Target, cell division protein SepF from Fusobacterium: MDCEIAFFKPERFEECLKYVGYLKENKYVHINLADVEENTKKRIMDFLSGAMFIQEGKIIYLGENIICTVPKNGKYFLEYENKLSKKDYPGSYDEEEEIIPIFRK

Starting nanobody, numbered sequentially along its chain: QVQLVESGGGLVQPGGSLRLSCAASGSISSISAMGWYRQAPGEQRESVASMFPNGFILYADSVKGRFTISRDNAKNTVALQMNSLKPEDTAVYYCHALQVRSGGKVEYWGQGTQVTVSS

In silico complex, binder last:
């Protein structure tokens, strides 16, 4: 993909696996979660939060269902960043029955 | 609370192989990622390989194709098979587990095991 930012609107968790690869390519990923069920939204946020942390990227929150991943050393400007917080999006700290533990068959 | 116990370090010649192992215990059902970091003298600790619950794997570019991370669910362990070792791989290797929680992230670290690649 020959771009600096990619825009996605996933319907299922599995579609988000490729977003981590784009971060390694120094790309920004804009993600609209409006079509994703609430439990799946939590799974996506848990996964991306972990992957971004390990890759030293960031997640910025742009609205109720809108996030953007920022690659390591990526530049951005968000005038209203302090008005949005991760408590506006369900985190991985909430119990999720459909989360697959890393140690499973 | 997660406890990590690692093993498998040592001294090896260039081109050789080692296998690191890390057993996890405690609140392991809440682990969001698990894997390995390394730190060479005078350098910052860096991610080497990480595994996610869905089987997704991240490798540092410098080890891709040479290192393989795997898990053994029966023993609650994660292993790092290190092939084609180079002197640049010399470091203390740490097992790492990540929990993502409301309000932040919690990291757990093993004791570290020395890997030395030298003739």
């Amino acid at each position: 993909m020959d771009c600096e930012i990619a825009f996605f609107k996933p319907e299922r968790f599995e579609e988000c696996l490729k977003y981590v690869g784009y971060l390694k390519e120094n790309k920004y990923v804009h993600i609209n979660l409006a079509d994703v069920e609430e439990n799946t939204k939590k799974r996506i946020m848990d996964f991306l939060s972990g992957a971004m942390f390990i890759q030293e990227g960031k997640i910025i929150y742009l609205g109720e269902n809108i996030i953007c991943t920022v690659p390591k050393n990526g530049k951005y400007f968000l005038e209203y960043e302090n008005k949005l917080s991760k408590k506006d999006y369900p985190g991985s700290y909430d119990e999720e029955e459909e989360i697959i533990p890393i140690f499973r068959k | 609370q997660v406890q990590l116990v690692e093993s498998g370090g040592g001294l090896v010649q260039p081109g050789g192989s080692l296998r690191l192992s890390c057993a996890a215990s405690g609140s392991i059902s809440s682990i969001s990622a698990m894997g390995w970091y390394r730190q060479a003298p005078g350098e910052q600790r860096e991610s080497v390989a990480s595994m996610f619950p869905n089987g997704f794997i991240l490798y540092a570019d410098s080890v891709k194709g040479r290192f393989t991370i795997s898990r053994d669910n029966a023993k609650n362990t994660v292993a790092l098979q290190m092939n084609s070792l180079k002197p640049e791989d010399t470091a203390v290797y740490y097992c790492h587990a990540l929990q993502v929680r409301s309000g932040g992230k919690v990291e757990y670290w093993g004791q570290g095991t020395q890997v030395t690649v030298s003739s």

All structures and binding outcomes here were computed, and none was measured.

## Round 1: position 107

Aspartate in place of the binder's Glu107 sharply reduced predicted binding. This CDR3 glutamate had rested against target Phe53, and the variant could not be placed reliably. Since the charge was kept, the shorter reach may have been responsible.

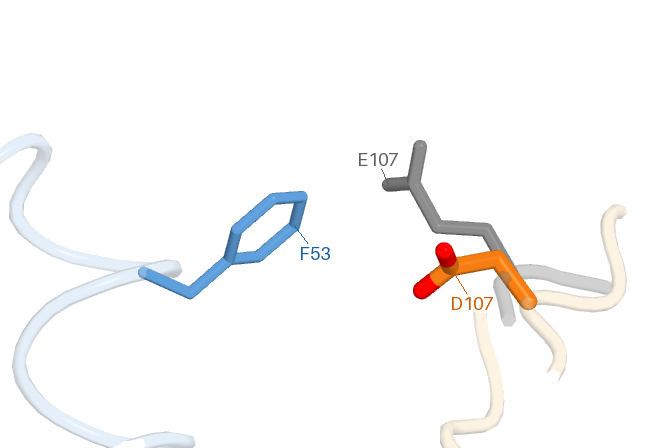
Aspartate in place of Glu107 near target Phe53, overlaid on the earlier pose, with the old side chain gray, the new one orange and target residues blue. Throughout, dashed lines are the polar contacts of just the one model drawn; the description keeps to bonds found in a majority of the models.

## Round 2: position 107

With tryptophan in place of Glu107, predicted binding was greatly reduced. An aromatic ring might seem a natural partner for target Phe53, but no dependable pose emerged. The site perhaps suited a slender, flexible side chain.

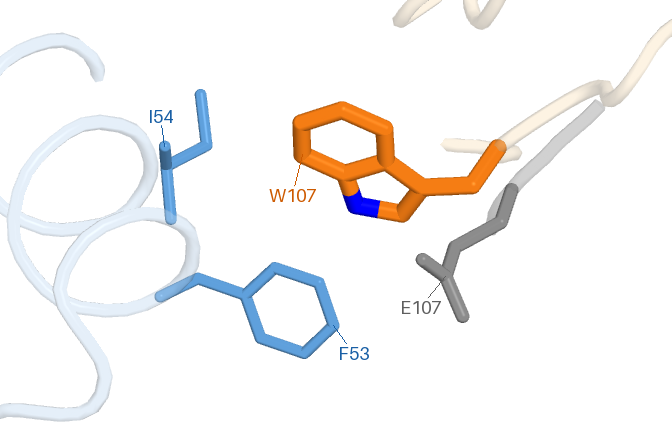
Tryptophan in place of Glu107, overlaid on the earlier pose, with target Phe53 and Ile54.

## Round 3: positions 58 and 105

Glycine in place of Leu58, together with arginine in place of Lys105, reduced predicted binding severely. Leu58 in CDR2 had covered target Val20, Ala51 and Gln55, while Lys105 in CDR3 lay against target Ser49 and Phe53. The variant's placement was uncertain. Removing the leucine's hydrophobic surface was a plausible cause, though the substitutions were not tested separately.

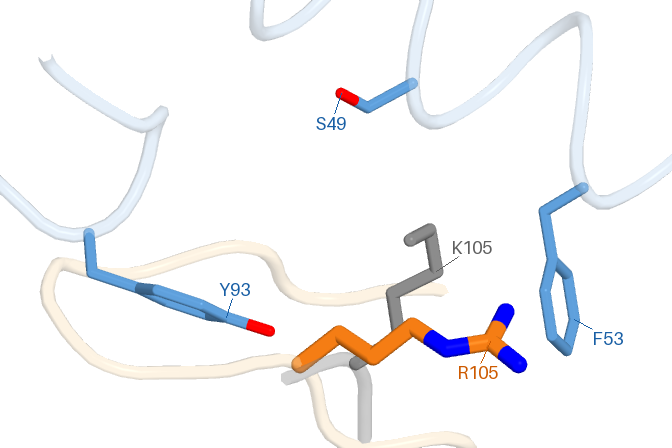
Arginine in place of Lys105, overlaid on the earlier pose, with target Ser49, Phe53 and Tyr93.

## Round 4: position 102

Asparagine in place of Ser102 improved predicted binding. The CDR3 serine had simply leaned on target Tyr93. Asparagine kept that contact, reached target Tyr89 and Ser92, and hydrogen-bonded to the Tyr93 backbone. Its amide probably suited the exposed peptide groups of this loop. The variant became the current lead.

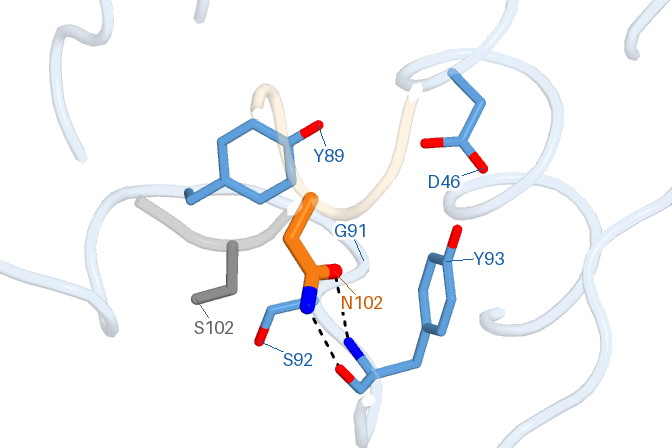
Asparagine in place of Ser102, with target Tyr89, Ser92 and Tyr93.

## Round 5: position 32

Tryptophan in place of Ser32 left predicted binding much reduced. The CDR1 serine had only grazed target Ile99, Ile100 and Ile102, and the variant had no well-defined pose. The large ring may have crowded this stretch of the target.

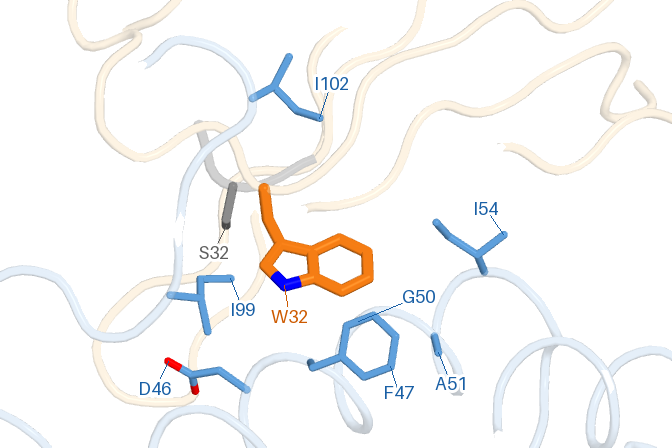
Tryptophan in place of Ser32, with target residues including Phe47, Ile99 and Ile102.

## Round 6: position 104

Arginine in place of Gly104 gave improved predicted binding. The CDR3 glycine had made no consistent contact, and the arginine sat near target Lys86, a like charge, so the contacts did not explain the gain. It joined Asn102 in the current lead.

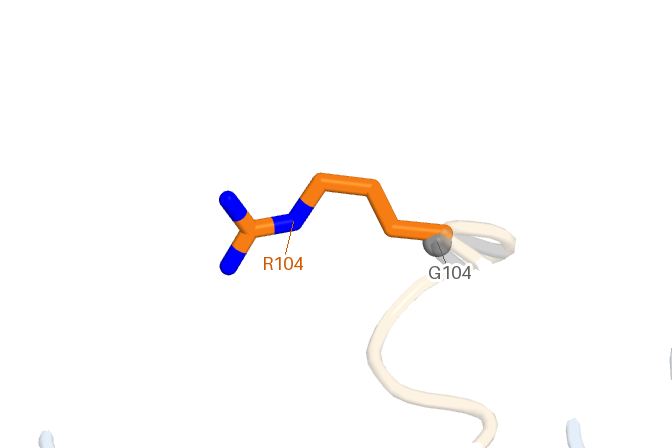
Arginine in place of Gly104, with no target residue near enough to draw.

## Round 7: positions 102 and 105

Histidine in place of Asn102 and serine in place of Lys105 together reduced predicted binding. Histidine still touched target Tyr93 but lacked the hydrogen bond to its backbone. Serine kept target Phe53 but lost Ser49, and binder Lys64 came close to the similarly charged target Lys24. Any of these changes could have contributed.

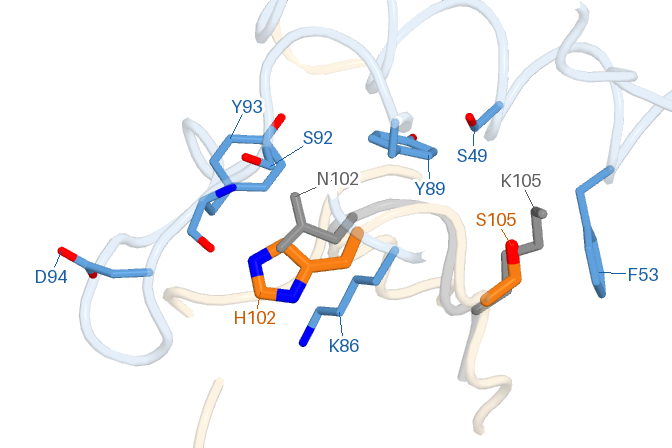
Histidine in place of Asn102 and serine in place of Lys105, with target Ser49, Phe53 and Tyr93.

## Round 8: position 102

Isoleucine in place of Asn102 markedly reduced predicted binding. Its side chain, unable to hydrogen-bond, left target Tyr93 for Tyr61 and Tyr89. Binder Gly103 lost its backbone hydrogen bond to target Tyr89, while binder Val78 and Leu98 parted from target Phe103 and Ile54, respectively. The asparagine's polar link had apparently helped seat the loop.

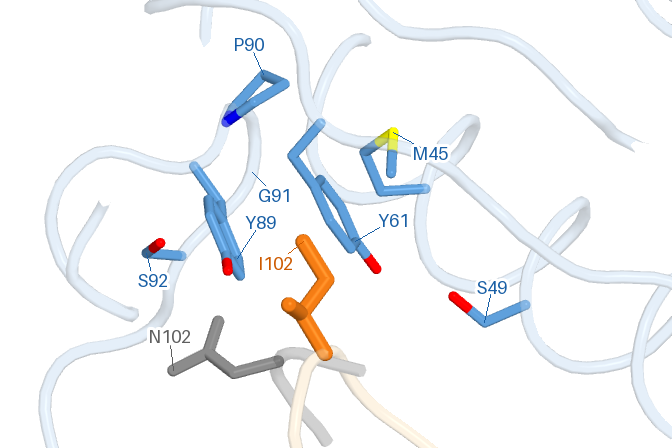
Isoleucine in place of Asn102, with target residues including Tyr61 and Tyr89.

## Round 9: position 52

With asparagine in place of Phe52, predicted binding was drastically reduced. The CDR2 ring had lain across target Phe47, Gly50, Ala51 and Ile54, where the small glycine and alanine leave room on the helix surface. The variant found no convincing pose, presumably because a small amide was a poor cover for that nonpolar patch.

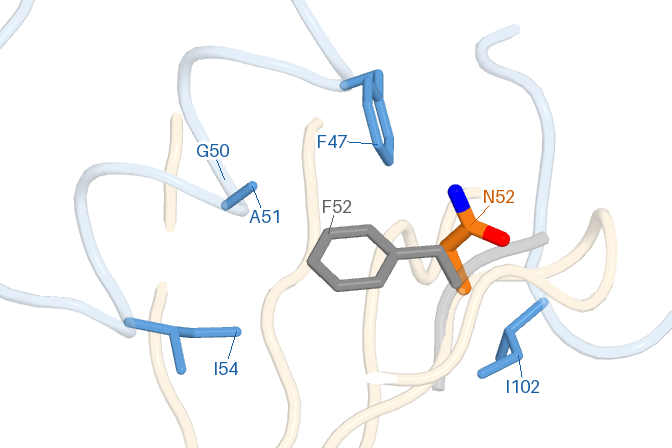
Asparagine in place of Phe52, overlaid on the earlier pose, with target Phe47, Gly50, Ala51 and Ile54.

## Round 10: position 52

Tyrosine in place of Phe52 also reduced predicted binding greatly. The binder shifted, and the ring left the helix patch and merely brushed target Ile102. Binder Pro53, Asn54 and Phe56 lost target Pro101, Phe13 and Leu17, respectively. The original site probably had neither room nor a partner for the hydroxyl.

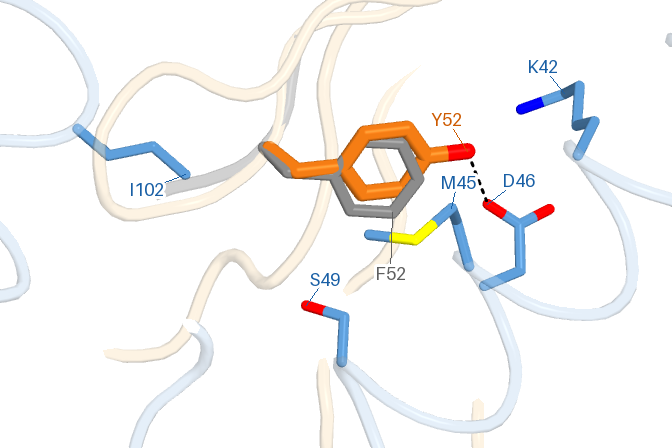
Tyrosine in place of Phe52, with the old binder overlaid on the new pose and target Asp46, Ser49 and Ile102.

## Round 11: positions 53 and 107

Asparagine in place of Pro53, with glutamine in place of Glu107, left predicted binding essentially unchanged. The pose nevertheless moved. The CDR2 proline had touched target Ile100, Pro101 and Ile102, whereas asparagine found no lasting partner. Glutamine kept target Phe53, reached Glu98 and paired its backbone with Glu97 and Ile99, and binder Lys105 gained hydrogen bonds. Binder Ile31 and Met34, however, lost target Ile102 and Phe103, respectively. Gains and losses seemed to cancel, and the current lead stayed.

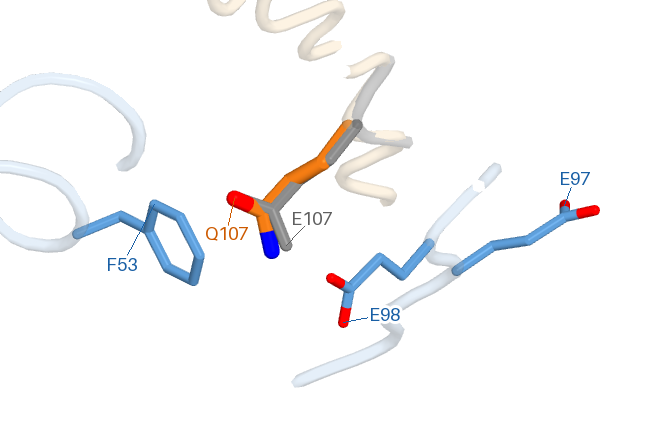
Glutamine in place of Glu107, with the old binder overlaid on the new pose and target Phe53, Glu97 and Glu98.

## Round 12: positions 52 and 100

Valine in place of Phe52 and lysine in place of Val100 reduced predicted binding heavily, leaving no trustworthy pose. Val100 in CDR3 had touched target Asp46, which a lysine might have attracted. Valine was probably too small to cover the patch under Phe52, though either substitution could have caused the loss.

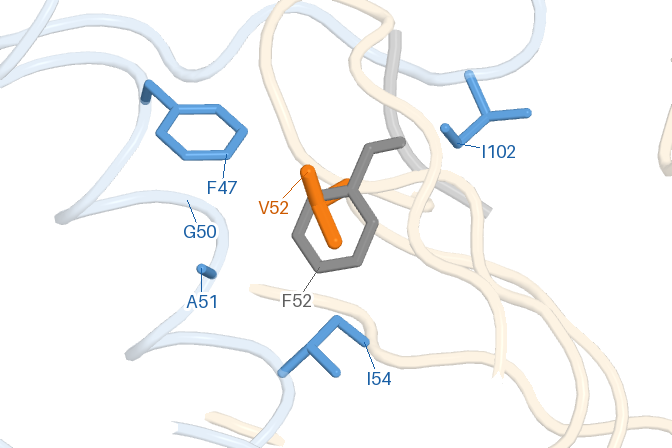
Valine in place of Phe52, with target Phe47, Gly50, Ala51 and Ile54.

## Round 13: position 50

Arginine in place of Ser50 led to steeply reduced predicted binding. The small CDR2 serine had sat against target Ile54, and the variant's position was unresolved. A long, charged side chain was likely hard to accommodate beside that hydrophobic residue.

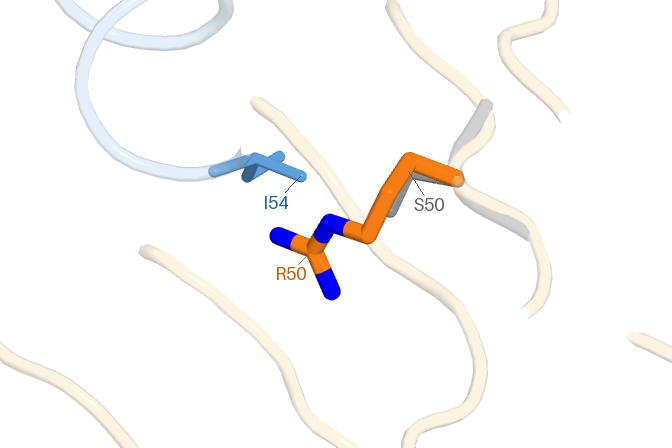
Arginine in place of Ser50, overlaid on the earlier pose, with target Ile54.

## Round 14: positions 56 and 101

With arginine in place of Phe56 and serine in place of Arg101, predicted binding was strongly reduced. Phe56 in CDR2 had nestled among target Leu17, Val20 and Phe47. Arg101 in CDR3 had lain against target Tyr93 and hydrogen-bonded to the Glu97 backbone. No reliable complex emerged, and either charging the hydrophobic site or shortening the polar side chain could have been the reason.

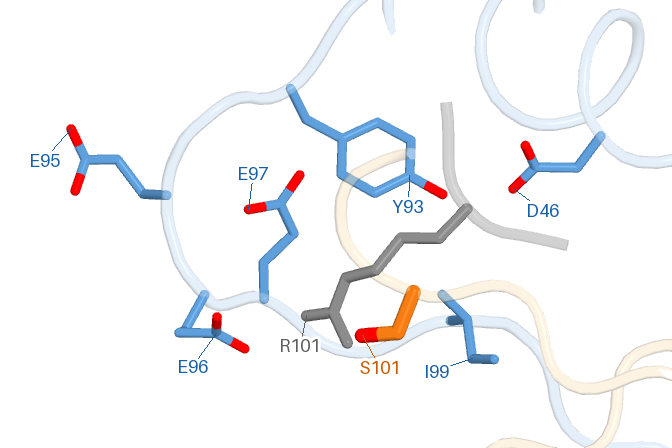
Serine in place of Arg101, overlaid on the earlier pose, with target Tyr93, Glu95 and Glu97.

## Round 15: positions 53 and 58

Asparagine in place of Pro53, this time with isoleucine in place of Leu58, improved predicted binding. Asparagine gave up the proline's contacts with target Pro101 and Ile102 but stayed against Ile100 and hydrogen-bonded to its backbone. Its own backbone also bonded to target Arg104. Isoleucine kept target Val20, Ala51 and Gln55 and added Ile54.

Packing rearranged nearby: binder Tyr37 gained target Ile54 as binder Phe52 and Leu98 lost it, and binder Met34 reached target Ile102. Neither substitution could be credited alone, and both entered the current lead.

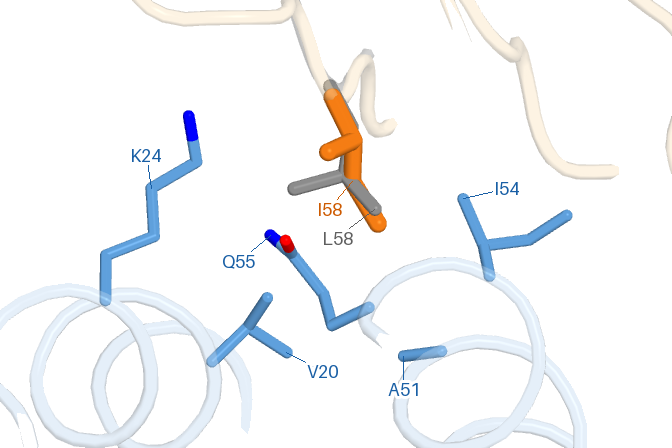
Isoleucine in place of Leu58, with target Val20, Ala51, Ile54 and Gln55.

## Round 16: position 54

Leucine in place of Asn54 reduced predicted binding by a wide margin. This CDR2 position kept target Phe13 and added Phe47, but its neighbors were disturbed. Binder Phe56 traded target Leu17 for Leu23, Lys24 and Ala51, while binder Ile58 lost target Val20 and binder Tyr37 lost target Ile54. The extra hydrophobic contact seemed to come at the expense of the existing fit.

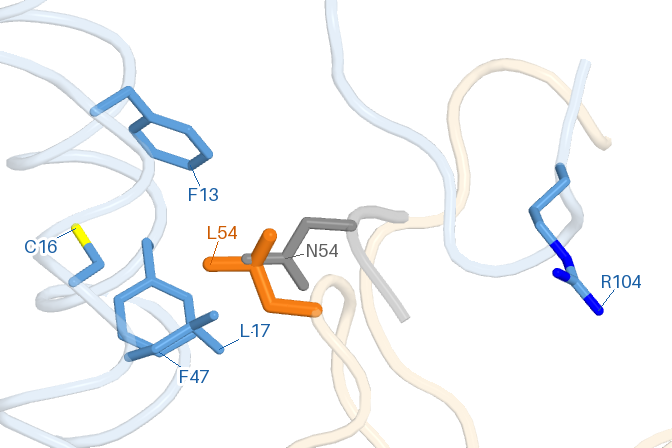
Leucine in place of Asn54, with target residues including Phe13, Leu17 and Phe47.

## What the target wants

The best design came from round 15 and carried Asn53, Ile58, Asn102 and Arg104. Its predicted binding was greatly improved over the start, with a confidently modelled interface.

Final sequence: QVQLVESGGGLVQPGGSLRLSCAASGSISSISAMGWYRQAPGEQRESVASMFNNGFIIYADSVKGRFTISRDNAKNTVALQMNSLKPEDTAVYYCHALQVRNGRKVEYWGQGTQVTVSS

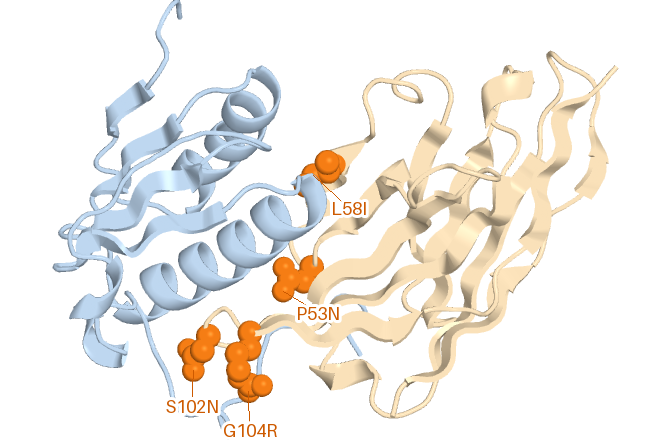
The final complex, with the target pale blue, the binder pale orange and side chains that differ from the start as orange spheres.

On the target's helices, the predictions favored close nonpolar packing: binder Phe52 over Phe47, Gly50 and Ala51, binder Phe56 against Leu17, Val20 and Phe47, and binder Ile58 beside Val20 and Ile54. Binder Lys105 and Glu107 laid long side chains against target Phe53. Binder Ile31, Met34 and nearby framework residues held target Ile102 and Phe103, while binder Asp61 formed a salt bridge with target Lys24.

Along the target's long loop, the predictions favored polar side chains able to bond to backbone: binder Asn102 to Tyr93, binder Arg101 to Glu95 and Glu97, and, in the company of Ile58, binder Asn53 to Ile100. In the final model binder Arg104 also formed a salt bridge with target Glu95, a possible reason for its benefit.

The predictions argued against replacing binder Phe52, even with tyrosine, against bulk at binder positions 32 and 50, and against aspartate or tryptophan at 107. They also favored keeping asparagine at 54 and 102, where hydrophobic replacements made new contacts but disrupted those around them.